The target is an SRPBCC family protein from Bacteroidota: MAEFVSEVKTVPHSDADIYTVLSDLNNLELAKDKIPQNMVKDLSFDQDSCTVTVDPVGKIRFVVVERDPNKTIKFQAEQLPFDVTMWIQLKSSADDETKMKLTIKADLNPFLKPMVSKPLQAGLDKVAESLSALPYADILNKGRIEEYQ

The starting binder is a 124-residue nanobody: EVQLVESGGGLVQPGGSLTLSCAASGFTLSNYVNAWYRQAPGKKRELVAGILSDGGTGYMDSVKGRFTISRDNAKNSVYLQMNSLRAEDTAVYYCATAKTLLDFLQFRLGLILWGQGTLVTVSS

The predicted pose of the binder on its target:
Amino acid sequence: MAEFVSEVKTVPHSDADIYTVLSDLNNLELAKDKIPQNMVKDLSFDQDSCTVTVDPVGKIRFVVVERDPNKTIKFQAEQLPFDVTMWIQLKSSADDETKMKLTIKADLNPFLKPMVSKPLQAGLDKVAESLSALPYADILNKGRIEEYQ
Amino acid sequence: EVQLVESGGGLVQPGGSLTLSCAASGFTLSNYVNAWYRQAPGKKRELVAGILSDGGTGYMDSVKGRFTISRDNAKNSVYLQMNSLRAEDTAVYYCATAKTLLDFLQFRLGLILWGQGTLVTVSS
């Protein structure tokens, strides 16, 4: 079982606010036009999943399998010839400051491990960067405005 | 025209060596994942060795330490150096190319470009 861990990202929002956005992937789909154009090409969403392209490995679809409010969202990769699990982990460091870390565990055999380890690490760091750069305030405010209509 | 052309197959005695070559035309080989497959009589075609666009390599256990995959970007070619050949290495060897590793692992036939194959026979 190989483990890959992203750089820790400091996000200037509370863990509850970040979790609210990340736990409902429809929020991320609604905010796609707010995401930098180069990051959108590497990350896409539908109802309960996200898809990322990790060159030269390919397109990987992750589906949410577990939610721990304000702390963790767990994903499982679909349709891969090896088991891949991903976590988004949040830890509040101040009232409006949260540390975010992504972890992948992959069941890689000795043939695949030397081929895919570098691109998987790079892809994980790309996803962490994209999630830390999301416009959380705009996404949360858009939801509040729609509630009063 | 986009194609892959293998060469270098032949008859060799056990313990011998061969170098297979695969020349690409119509595209830049180093922008893709390149692989060698083989198909022995009555067997399924199997992955032998692969090289990713970033240079990472992998080998099946039965050939590890005996075979080496390499790429020469100036010649737009990929090679398979086969040493210490055994009778069980007898097969038609195919060069293959796809955009991603998953195209091979998920067997996306329309996304894989294959060569015609070159026969390697290991016999006394």

The site is largely hydrophobic. The binder's CDR3 lies against target P56, V57 and G58, where a loop runs into a strand, and reaches the target's Q79–P81 loop. CDR2 and framework L47 meet the helical target residues F111 and M115. Numbering is sequential along each chain, not an antibody scheme. All structures and binding effects here are computed, so experiments might disagree.

## Candidate 1

The binder mutations are G50→F, G58→M, T100→V and L102→V. Both glycines graze target M115, while T100 and L102 rest on target V57 and G58. Modeling suggests that the binder loses affinity. No reliable pose emerges, and no single mutation can be blamed.

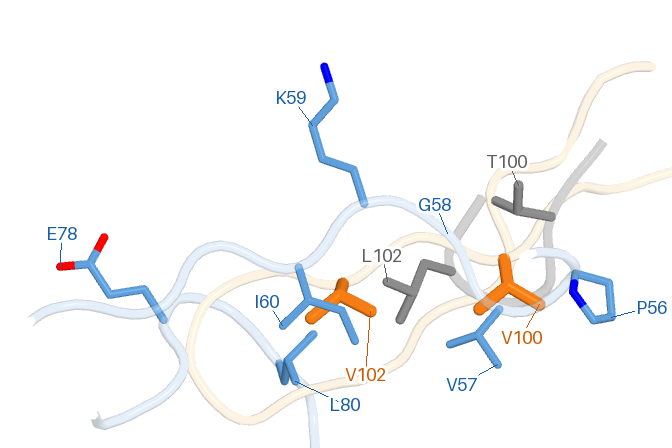
L102→V and T100→V overlaid on the parent's pose near target V57, G58 and L80, with old side chains gray, new ones orange and target residues blue. Only one of the repeated predictions is pictured each time, with dashes for its possible hydrogen bonds; only those that persist from model to model count as bonds in the text.

## Candidate 2

S53→D, T100→S, L101→I and L102→F all alter binder residues along target P56–G58, where both leucines make backbone hydrogen bonds. Predicted affinity falls below the parent's. The pose is unresolved, leaving the cause open.

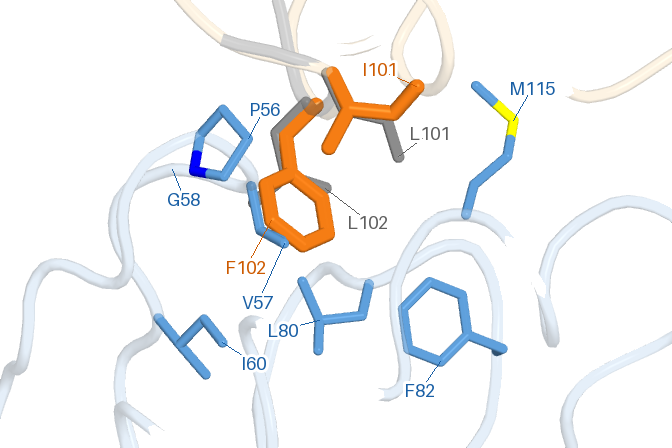
L102→F and L101→I overlaid on the parent's pose near target P56, V57 and L80.

## Candidate 3

This candidate combines G50→W and L52→I, near target M115, with L102→A and L105→V, whose leucines touch target L80 and P81 respectively. Relative to the parent, the modeled association weakens. There is no dependable pose, but shortening the CDR3 leucines may sacrifice hydrophobic contact.

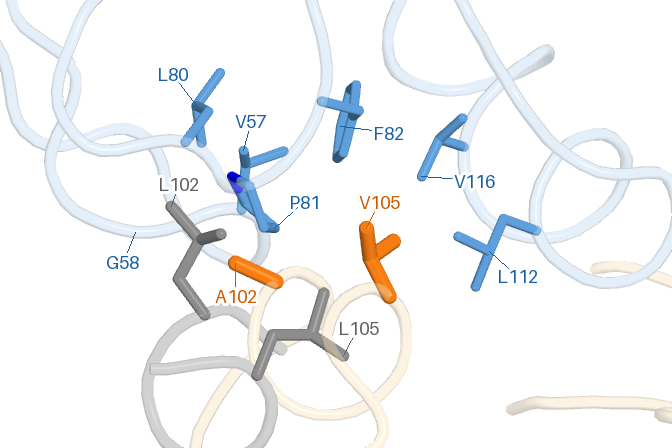
L102→A and L105→V beside target V57, L80 and P81.

## Candidate 4

G58→Y replaces a CDR2 glycine that brushes target F111 and M115. The binder is predicted to lose affinity. Its placement is uncertain; perhaps the ring lacks room, or the backbone needs glycine's flexibility.

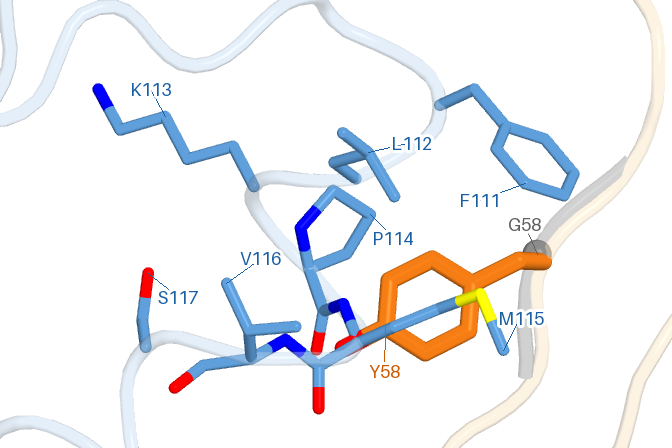
Binder G58→Y overlaid on the parent's pose near target F111, P114 and M115.

## Candidate 5

L101→W changes a CDR3 leucine that lies against target V57 and hydrogen-bonds, backbone to backbone, with P56 and V57. Computed affinity diminishes versus the parent. No clear pose results, possibly because tryptophan is too bulky to let the backbones pair.

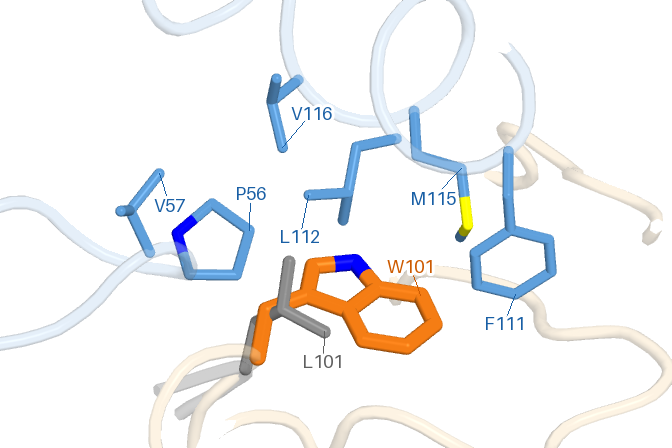
L101→W among target P56, V57, F111 and M115.

## Candidate 6

G50→F, G58→Y and Y59→N change CDR2 residues that skim target F111 or M115, and L101→F changes the leucine on target V57. Together they weaken the predicted association. No trustworthy pose remains, and G58→Y, unfavorable alone, may contribute.

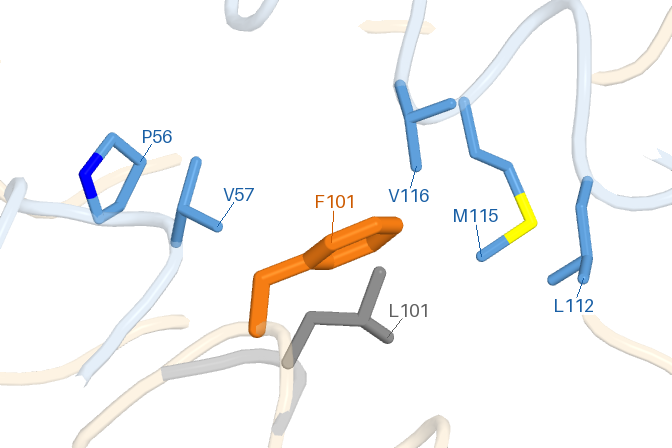
L101→F near target P56, V57 and M115.

## Candidate 7

L52→F swaps the CDR2 leucine nestled against target P56 and M115. Modeling indicates a loss of affinity. New contacts cannot be assigned, but a flat, rigid ring may fit this space less well than leucine.

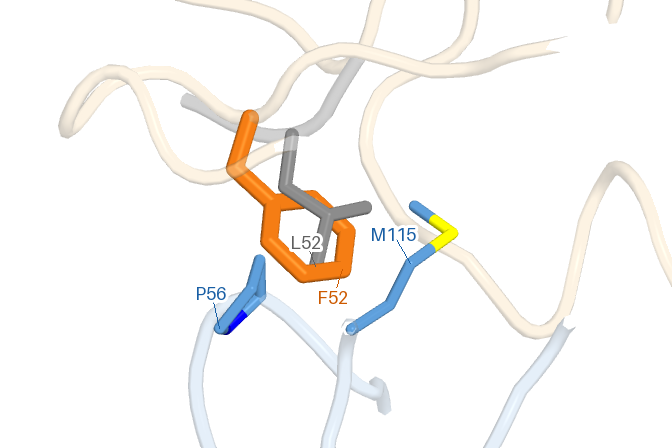
L52→F beside target P56 and M115.

## Candidate 8

L102→M replaces a leucine that touches target V57, G58 and L80 and shares a backbone hydrogen bond with V57. Expected affinity drops from the parent's. The pose is uncertain. Methionine is also hydrophobic, so leucine's branched shape probably matters.

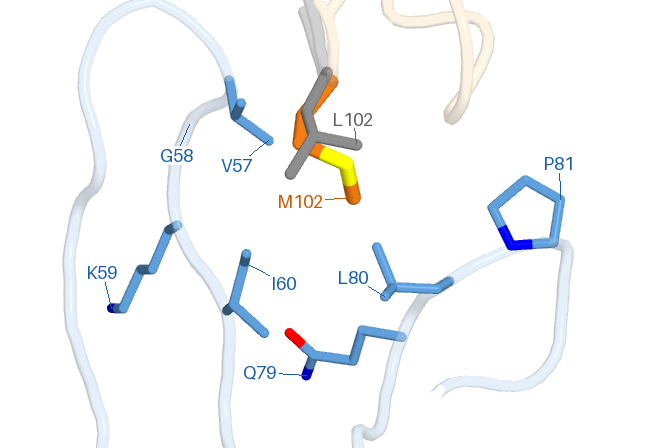
L102→M near target V57, G58 and L80.

## Candidate 9

L101→I puts an isomer in place of the leucine that rests on target V57 and pairs with the backbone of P56 and V57. Relative to the parent, it strengthens the predicted association and is carried forward.

I101 keeps the hydrogen bond to P56, loses the one to V57, and packs against both residues. Elsewhere, binder D61 gains contact with target P110, and binder L105 with target F82. Branching closer to the backbone may seat the loop a little differently.

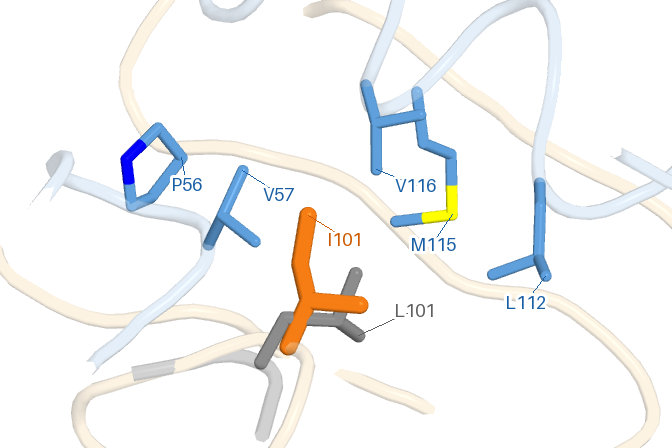
L101→I near target P56, V57 and M115.

## Candidate 10

L102→V shortens the leucine spanning target V57, G58 and L80. Modeling suggests that the binder loses affinity against its new parent. No convincing pose is found; valine may be too short to bridge the strand and L80.

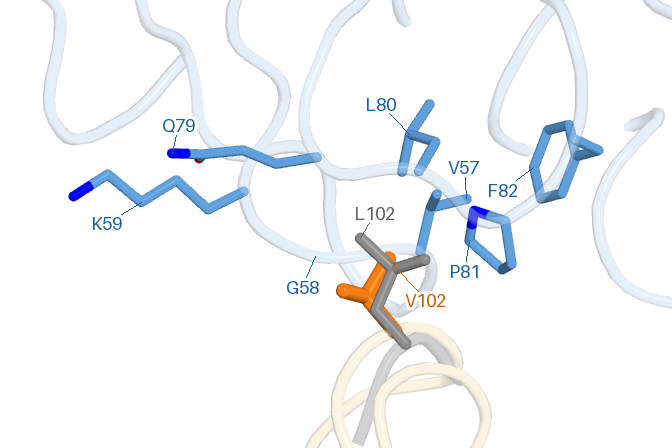
L102→V near target V57, G58 and L80.

## Candidate 11

The mutations are L29→V, L102→F, L105→F and Q106→L. Binder L29 has no steady target contact, L102 spans target V57 and L80, L105 touches target P81, F82 and L112, and Q106 hydrogen-bonds to the backbone of target Q79. Predicted affinity falls far below the parent's. The pose is unresolved, but leucine's side chain cannot hydrogen-bond, and the rings may crowd the site.

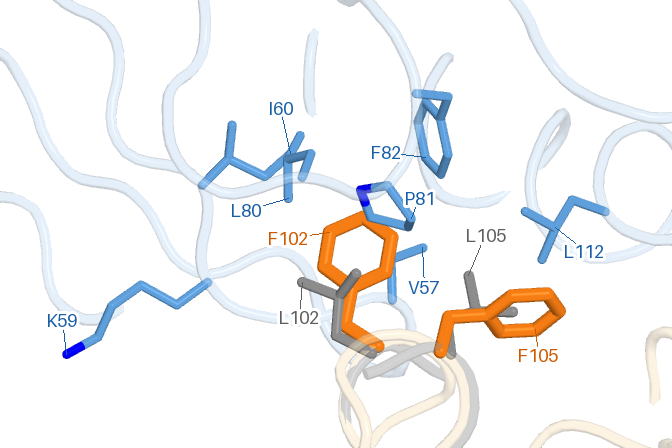
L102→F and L105→F near target L80, P81, F82 and L112.

## Candidate 12

V33→E, I51→W and K99→A accompany L102→I. Binder V33 and K99 graze target P56, I51 grazes target M115, and L102 sits on target V57, G58 and L80. The modeled association weakens greatly, with no reliable pose. Altered branching at 102 is one possible cause among several.

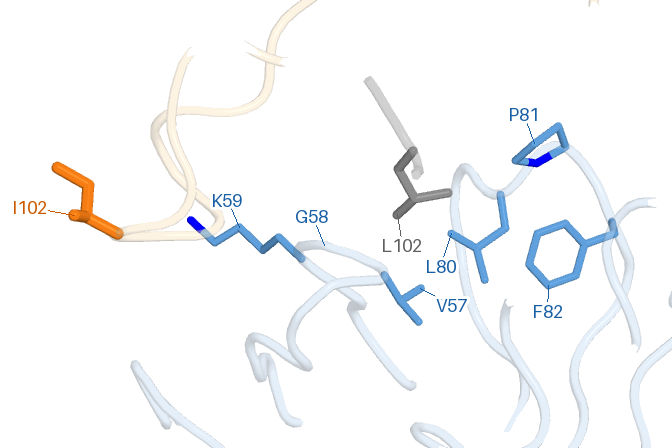
L102→I overlaid on the parent's pose near target V57, L80 and F82.

## Candidate 13

T100→Y replaces a small CDR3 residue lying on target V57 and G58. The binder is predicted to gain affinity, and this candidate becomes the parent.

Y100 keeps those contacts and adds target T53 and P56, while binder I101 regains its backbone hydrogen bond with target V57. Target G58 has no side chain, which probably leaves a flat surface for the ring to cover.

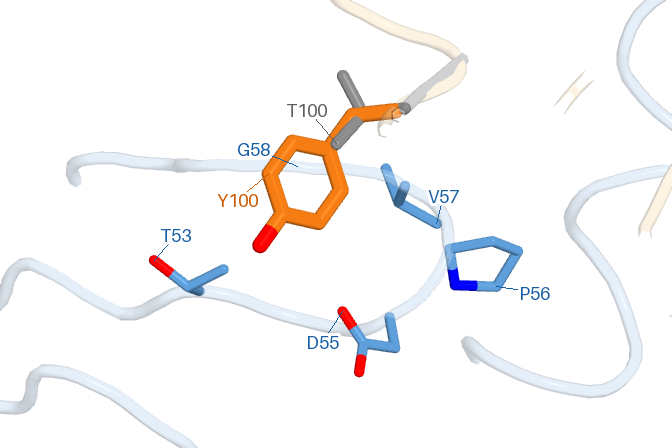
T100→Y beside target T53, P56, V57 and G58.

## Candidate 14

Here the binder receives L52→V, G58→R, Y100→F and L102→M. The CDR2 pair borders target M115, Y100 covers target T53 and P56–G58, and L102 reaches from target V57 to L80 and F82. Computed affinity diminishes sharply versus the parent. No clear pose remains. L102→M was unfavorable alone and may contribute, so this does not isolate the role of tyrosine's hydroxyl.

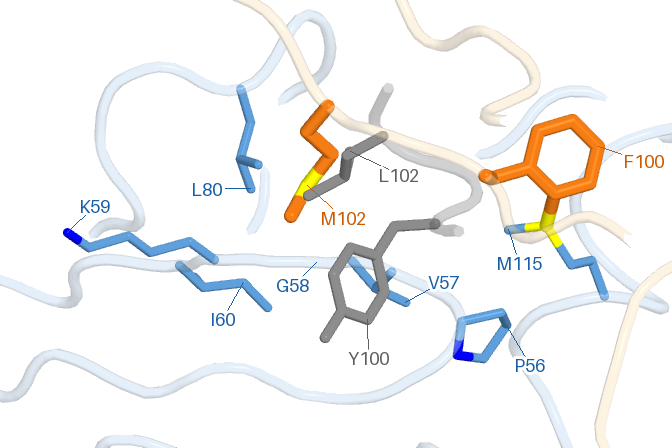
L102→M and Y100→F near target P56, V57, G58 and L80.

## Candidate 15

This candidate carries G56→T, I101→L, F104→L and L109→P. Of the old binder residues, only I101 steadily touches the target, at P56 and V57. Relative to the parent, the set strengthens the predicted association, and all four mutations are kept.

L101 holds the backbone hydrogen bonds to P56 and V57, but its side chain now meets target F111 and M115. Binder T56 brushes target P114 and M115, and binder L102 adds target P81. L104 and P109 make no lasting contact, though proline may stiffen CDR3. The preference at 101 may depend on its neighbors, but no mutation can be credited individually.

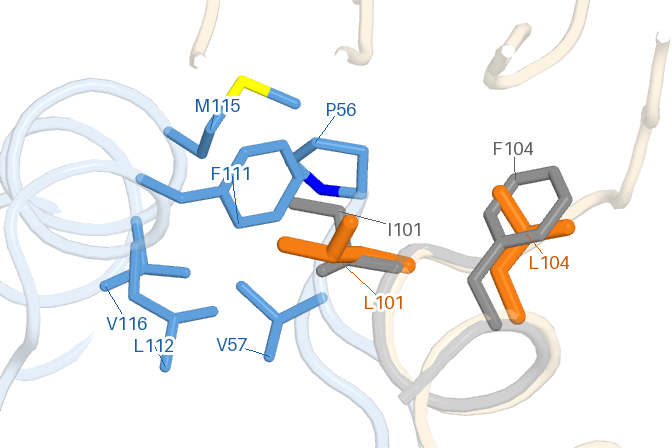
I101→L and F104→L with target P56, V57, F111 and M115.

## Candidate 16

I51→Y changes a CDR2 residue that only skims target M115. Modeling suggests that the binder loses affinity, so the parent stays. Y51 still just skims M115, while binder M60 and L101 both lose contact with target F111. The larger ring probably disturbs nearby packing without adding any of its own.

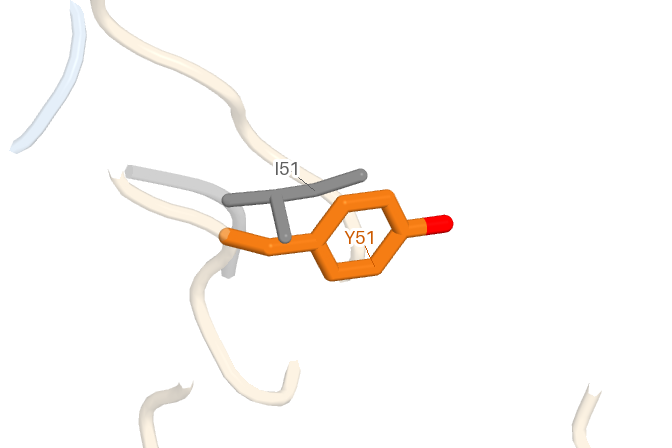
Binder I51→Y, with no target residue close enough to be drawn.

## What the predictions favor

The best design overall is candidate 15: EVQLVESGGGLVQPGGSLTLSCAASGFTLSNYVNAWYRQAPGKKRELVAGILSDGTTGYMDSVKGRFTISRDNAKNSVYLQMNSLRAEDTAVYYCATAKYLLDLLQFRPGLILWGQGTLVTVSS

It differs from the start by G56→T, T100→Y, F104→L and L109→P. Its predicted binding is far better, though the modeled interface is only moderately confident.

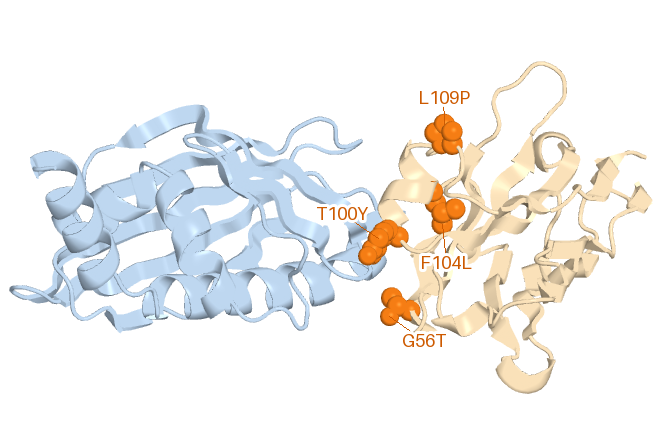
The final complex, with the target pale blue, the binder pale orange and side chains that differ from the start as orange spheres.

The predictions favor a CDR3 whose backbone at 101 and 102 pairs with the target's P56–V57 stretch. Position 100 suits tyrosine, which covers the target strand and, in the final model, hydrogen-bonds to target K41. Position 101 suits leucine or isoleucine, and 102 prefers leucine over methionine or valine. Binder L105 and Q106 hold the target's Q79–P81 loop through hydrophobic contact and a hydrogen bond, though neither is varied alone.

On the helical side, binder L52 rests against target M115, L47 and M60 meet target F111, Y59 pairs with F111's backbone, and D61 touches the adjacent target P110. Binder K99 lies near target K41, a possible repulsion that no candidate isolates.

The models disfavor aromatic replacements at binder 51, 52 and 58, and tryptophan at 101. They favor the added ring at 100, with branched aliphatic side chains beside it.